Biochemist: Let's begin with the starting design, a nanobody (VHH) against methionine adenosyltransferase from the spotted fever group.

The target sequence, possibly just one domain of the enzyme, is: MVFGYACNETDSFMPAPIYYAHLLMTRQVYLRKQNILSWLRPDAQSQVTLRYENNKPIAIDTVVLSTQHHPAIQQKDLIEAVMEEIIKQALPSNLLHKDTKYLINPTGRFL

The starting nanobody is: DVQLVESGGGLVQPGGSLRLSCAASGFLGDIKFMGWFRQAPGKEREFIGAILWSGGETYYAVSEKGRFTISRDNSKNTLYLQMNSLRPEDTAVYYCAALKKPWRPMEPEYYDYWGQGTLVTVSS

How does it sit on the target?

Structural biologist: Every pose and outcome here reflects how a structure prediction model sees the interface, with nothing measured in a lab. Numbering is sequential along each chain, not by an antibody scheme.

CDR3 supplies much of the contact. Its K101 forms a salt bridge with target E80, P102 rests on target W39 and D77, and W103 lies against target L37, E80, A81 and E85. Its R104 pairs with target E85 and joins M106 against the target loop around I36. From CDR1, K32 pairs with target D77 and F33 meets target W39. From CDR2, L52 touches target H70 and I73, E57 engages target R41 and H70, and Y59 leans on target S38. This design is our initial reference, and any mutant that outranks the reference replaces it.

Biochemist: What does R104S/M106E do in CDR3?

Structural biologist: It ranks far lower. R104 had a salt bridge to target E85 and M106 lay against target N35 and I36, but the mutant cannot be placed reliably. Losing a positive charge and adding a negative one near an acidic helix may be responsible, though the two effects can't be separated.

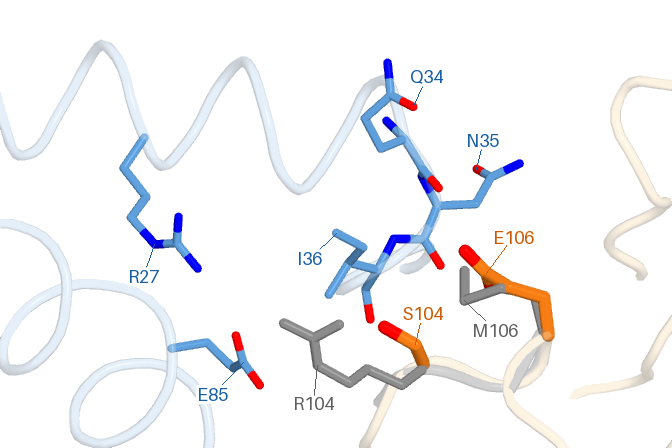
R104S/M106E is laid onto the earlier pose, with old side chains gray, new ones orange, and target R27, Q34, N35, I36 and E85 blue. Here and below, any dashes link polar atoms that lie close in one sampled model; the text goes by what most predictions agree on, which may be fewer bonds.

Biochemist: And K101N/M106L?

Structural biologist: That mutant is much less likely to bind, by the model, and has no dependable pose. Neutral asparagine cannot reproduce the K101 salt bridge to target E80, and branched leucine may fit target N35 and I36 less well than flexible methionine. Either could matter.

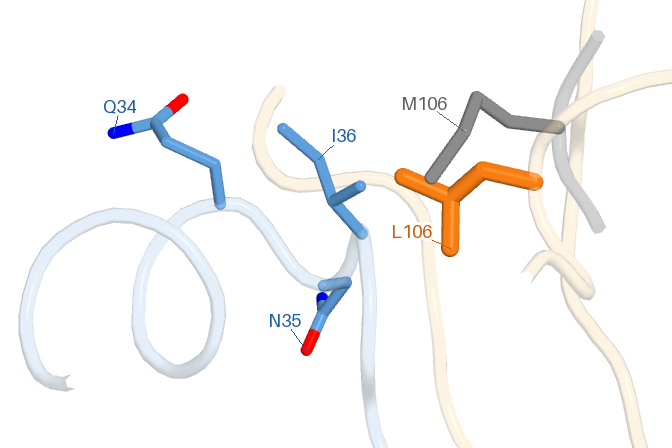
M106L is shown beside target Q34, N35 and I36.

Biochemist: What about M106R alone?

Structural biologist: It comes out far behind in the prediction. This substitution is enough to leave the pose uncertain. I infer that the patch at target N35 and I36 suits a slender nonpolar side chain better than a charged one.

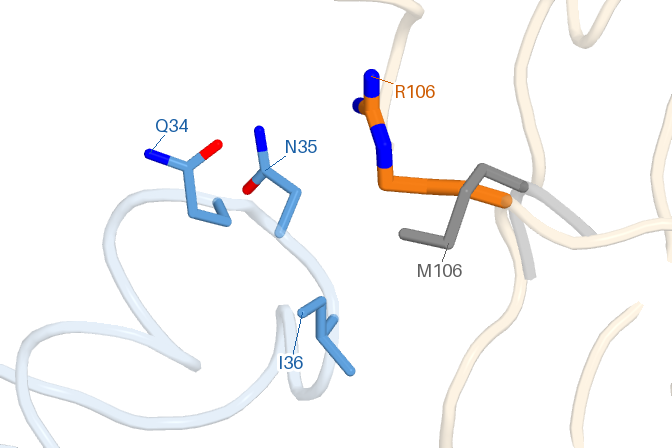
M106R appears with target Q34, N35 and I36.

Biochemist: How does K101R/M106Q fare?

Structural biologist: It is computed to be strongly unfavorable, again without a trustworthy pose. Arginine keeps the charge that paired with target E80, while glutamine puts a polar amide where methionine met target I36. Given M106R, I suspect position 106, but K101R could contribute.

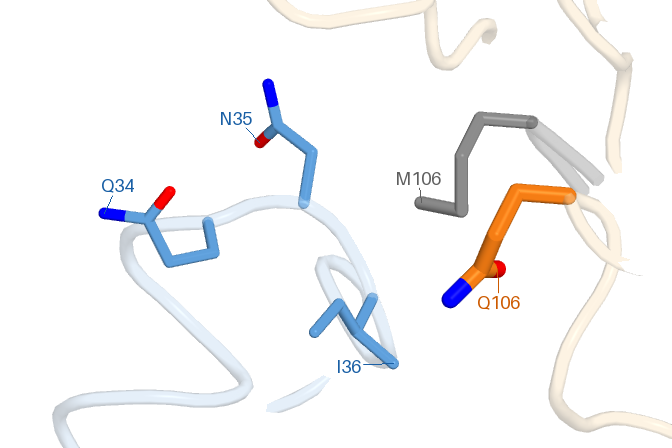
M106Q is drawn near target Q34, N35 and I36.

Biochemist: What happens with S54A/P102L, in CDR2 and CDR3?

Structural biologist: It ranks higher and becomes the reference, so both substitutions carry forward. Binder position 54 only grazes target A72, before and after. L102 keeps the backbone hydrogen bond to target W39 and the packing against W39 and D77, and also reaches target I73. That added nonpolar contact plausibly outweighs the loss of the hydrogen bond from binder E57 to target H70, although this pair alone can't assign the credit.

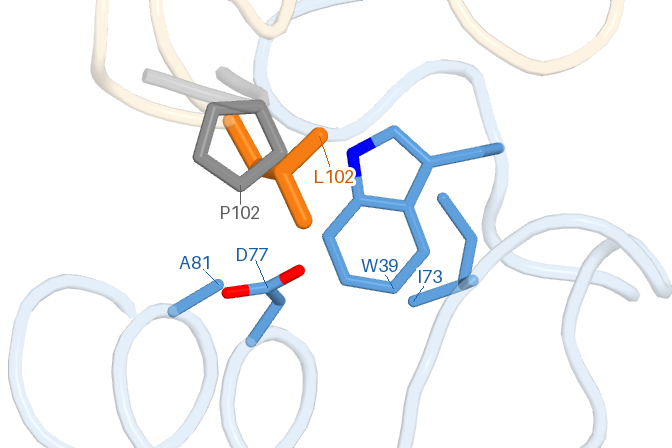
P102L is shown among target W39, I73, D77 and A81.

Biochemist: And A54M on that background?

Structural biologist: The prediction is about level, so the reference keeps alanine. Methionine, like alanine, just brushes target A72, suggesting that extra length finds little to grip at this edge.

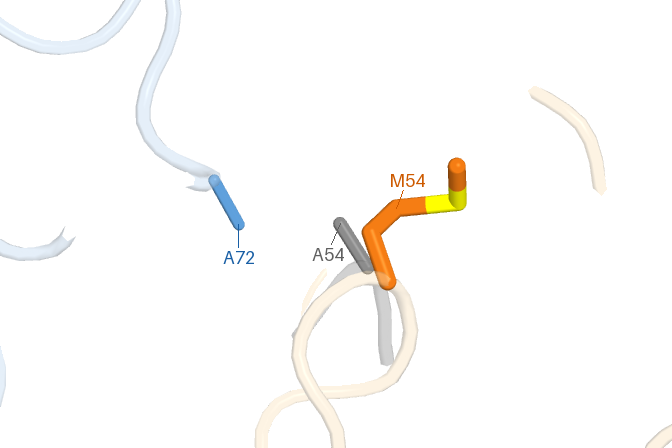
A54M is drawn next to target A72.

Biochemist: What does R104M do by itself?

Structural biologist: It is expected to hurt badly. R104 lay against target I36 and E85, with a main-chain hydrogen bond to the former and a salt bridge to the latter, and the mutant has no reliable placement. Methionine is long but uncharged, so the charge seems important, even with the target's positive R27 nearby.

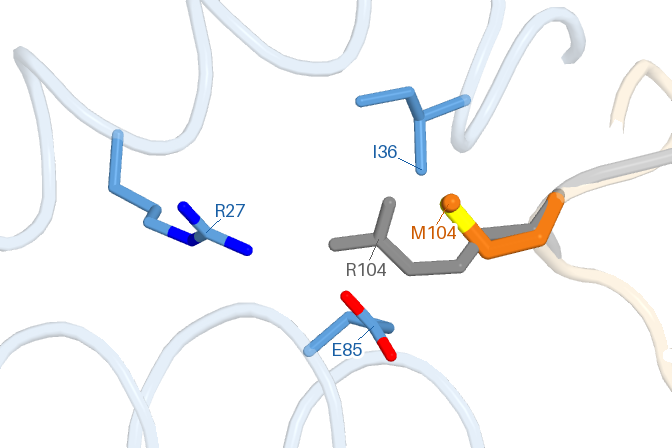
R104M appears with target R27, I36 and E85.

Biochemist: How about Y59Q in CDR2?

Structural biologist: It comes out ahead in the prediction and joins S54A/P102L in the reference. Tyrosine simply rested on target S38, whereas glutamine hydrogen-bonds to S38 and to the backbone of target N35. An amide that both donates and accepts hydrogen bonds appears to suit this polar loop better than a ring.

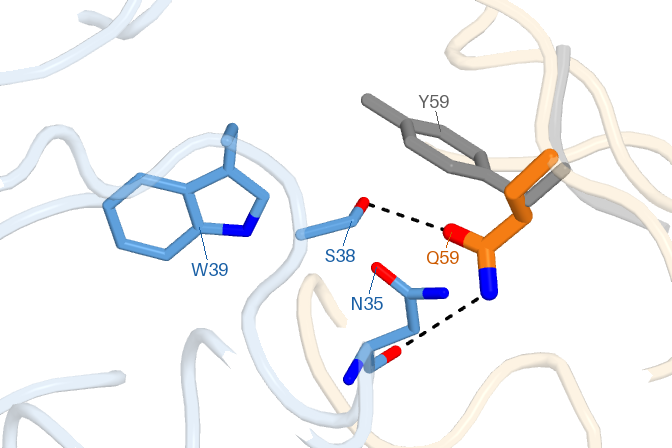
Y59Q is shown with target N35, S38 and W39.

Biochemist: What about F33Q/R104L, in CDR1 and CDR3?

Structural biologist: That mutant ranks far lower. In the reference, F33 only skims target S38 and W39, and Q33 makes no lasting contact, although binder L52 now meets W39. L104 keeps the backbone bond and packing with target I36 but loses target E85. That loss is a likely cause, given R104M, though F33Q may share the blame.

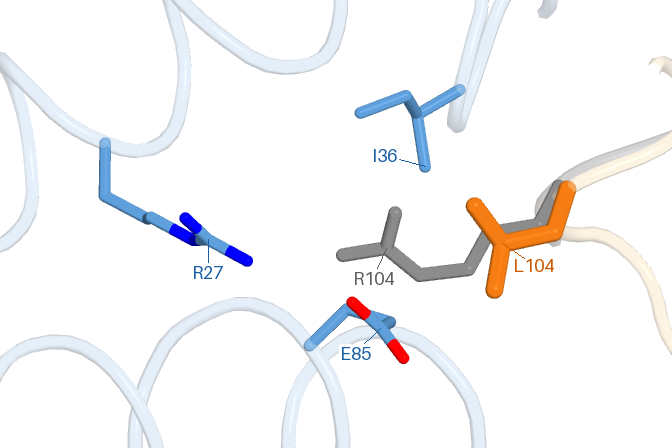
R104L is drawn beside target R27, I36 and E85.

Biochemist: And K32T/R104W, in the same two loops?

Structural biologist: By the model, it is far less likely to bind, and no clear pose emerges. The substitutions remove the charges that paired with target D77 and E85. Losing both salt bridges probably matters, and tryptophan's bulk may add to the cost.

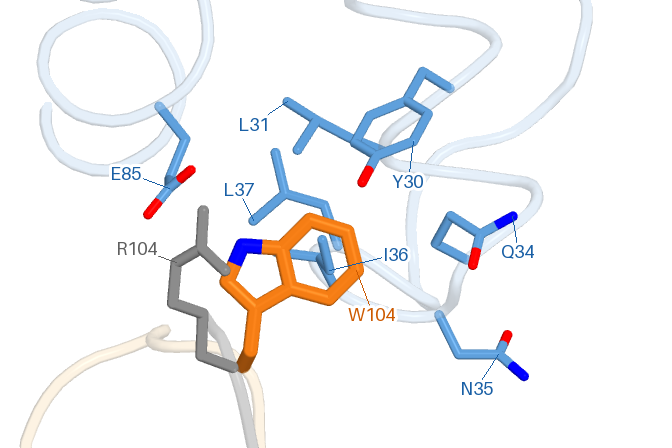
R104W is laid onto the earlier pose, near target residues including Y30, L31, I36 and E85.

Biochemist: What does A54S/G55Y do in CDR2?

Structural biologist: It is computed to be very unfavorable. S54 gives up alanine's faint contact with target A72, while Y55 presses on target H70 and A72, which glycine hardly reached. Binder W103 gains target L37, but binder L52 loses target I73. The large ring may displace CDR2, or the loop may need glycine's flexibility, but neither substitution is isolated here.

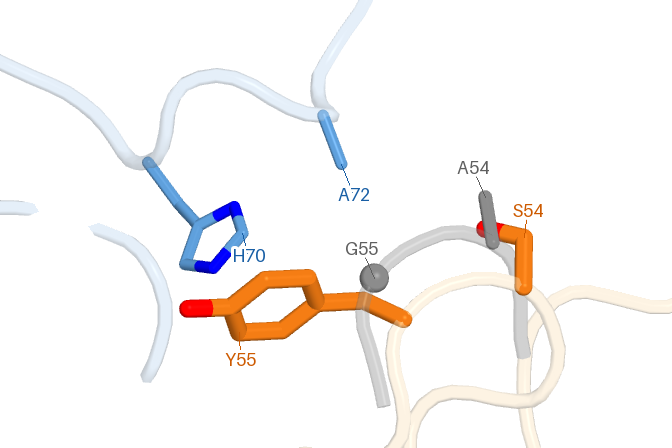
A54S/G55Y is shown with target H70 and A72.

Biochemist: How does L102A compare?

Structural biologist: It falls far behind in the prediction. Alanine retains the backbone hydrogen bond to target W39 and contact with target D77, but loses leucine's packing against target W39 and I73. As a single substitution, it supports the idea that position 102 needs enough nonpolar bulk to span those two residues.

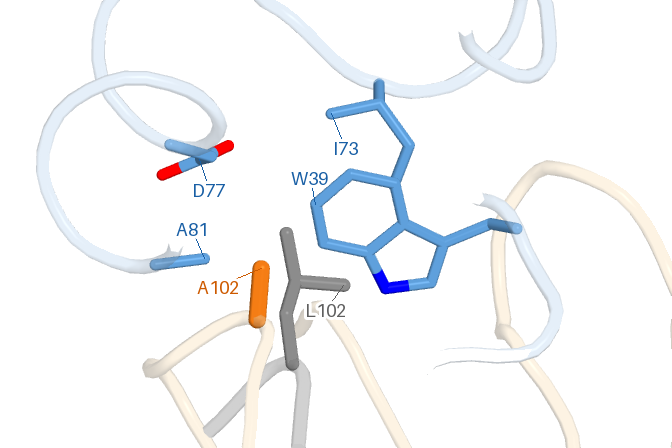
L102A appears among target W39, I73, D77 and A81.

Biochemist: And L52D/G55A in CDR2?

Structural biologist: That pair is expected to hurt a great deal. L52 sat against target I73, whereas D52 only grazes it and target W39. A55 gains contact with target H70. A carboxylate beside nonpolar residues is probably costly because it must shed water, though losing glycine could also count.

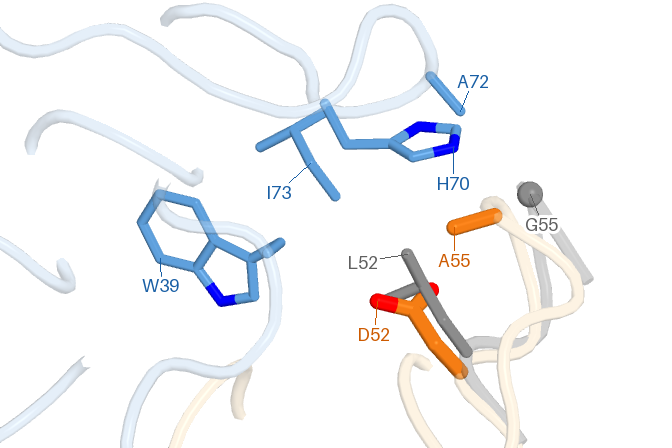
L52D/G55A is drawn with target W39, H70, A72 and I73.

Biochemist: What about L52W?

Structural biologist: It also ranks much lower. Tryptophan extends the contact from target I73 to W39, H70 and A72, and binder W103 gains packing with target L37 and a hydrogen bond to target E85. Binder Q59, however, loses its bond to target S38. Crowding is possible, but the contacts don't explain so large a drop.

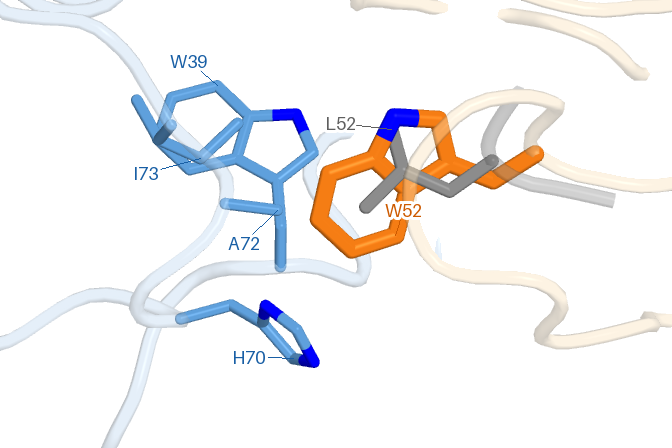
L52W is shown against target W39, H70, A72 and I73.

Biochemist: What happens with the charge reversal R104E?

Structural biologist: The model makes it much less likely to bind. E104 keeps the backbone bond and packing with target I36, but the salt bridge to target E85 becomes a meeting of two negative charges. Relief from target R27's like charge and a new hydrogen bond from binder W103 to E85 apparently don't compensate.

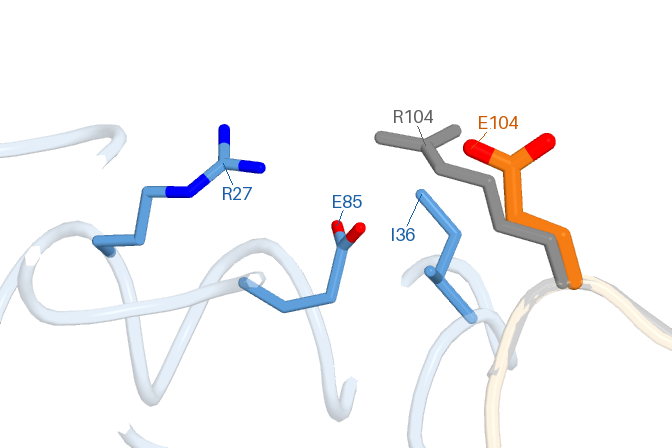
R104E appears beside target R27, I36 and E85.

Biochemist: And Q59R?

Structural biologist: It ranks lower, though the drop is less severe. Arginine lies against target N35 and S38 and hydrogen-bonds to N35, but loses the S38 bond and brings a positive charge near target R41. Both changes plausibly favor neutral glutamine.

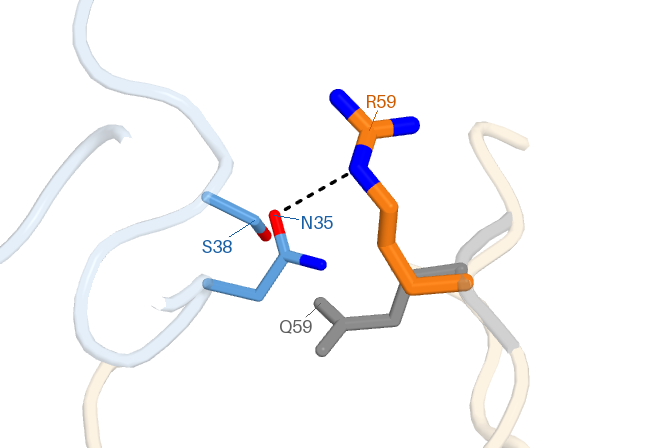
Q59R is drawn with target N35 and S38.

Biochemist: Which design is best overall?

Structural biologist: The one carrying S54A/Y59Q/P102L, which ranks far above the start and has a confidently predicted interface.

Its sequence is: DVQLVESGGGLVQPGGSLRLSCAASGFLGDIKFMGWFRQAPGKEREFIGAILWAGGETQYAVSEKGRFTISRDNSKNTLYLQMNSLRPEDTAVYYCAALKKLWRPMEPEYYDYWGQGTLVTVSS

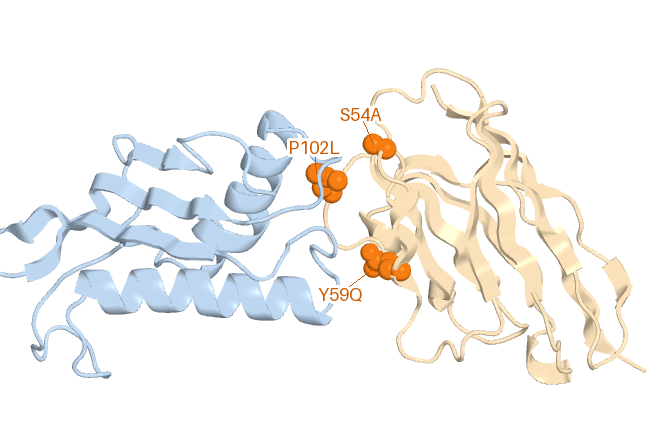
The whole final complex shows the target in pale blue and the binder in pale orange, with the S54A/Y59Q/P102L side chains as orange spheres.

Biochemist: So what does this target want from a binder?

Structural biologist: The predictions favor a nonpolar center flanked by matched polar groups. In CDR3, that means leucine at 102 to span target W39 and I73, arginine at 104 to pair with target E85, and methionine at 106 against target N35 and I36. In CDR2, they favor a medium-sized nonpolar residue at 52 against target I73, and a neutral amide at 59 for target N35 and S38.

The best design also keeps W103 along the target helix from E80 to E85, K32 paired with target D77, and E57 with target R41, although no mutant isolates their contributions. Binder position 54 accepts alanine or methionine.

The predictions argue against removing the positive charge at 104, shrinking 102, putting arginine at 59 or 106, or putting tryptophan at 52. Replacing binder G55 or K101, or placing an acid at 52, also looks risky, though that evidence comes only from paired substitutions.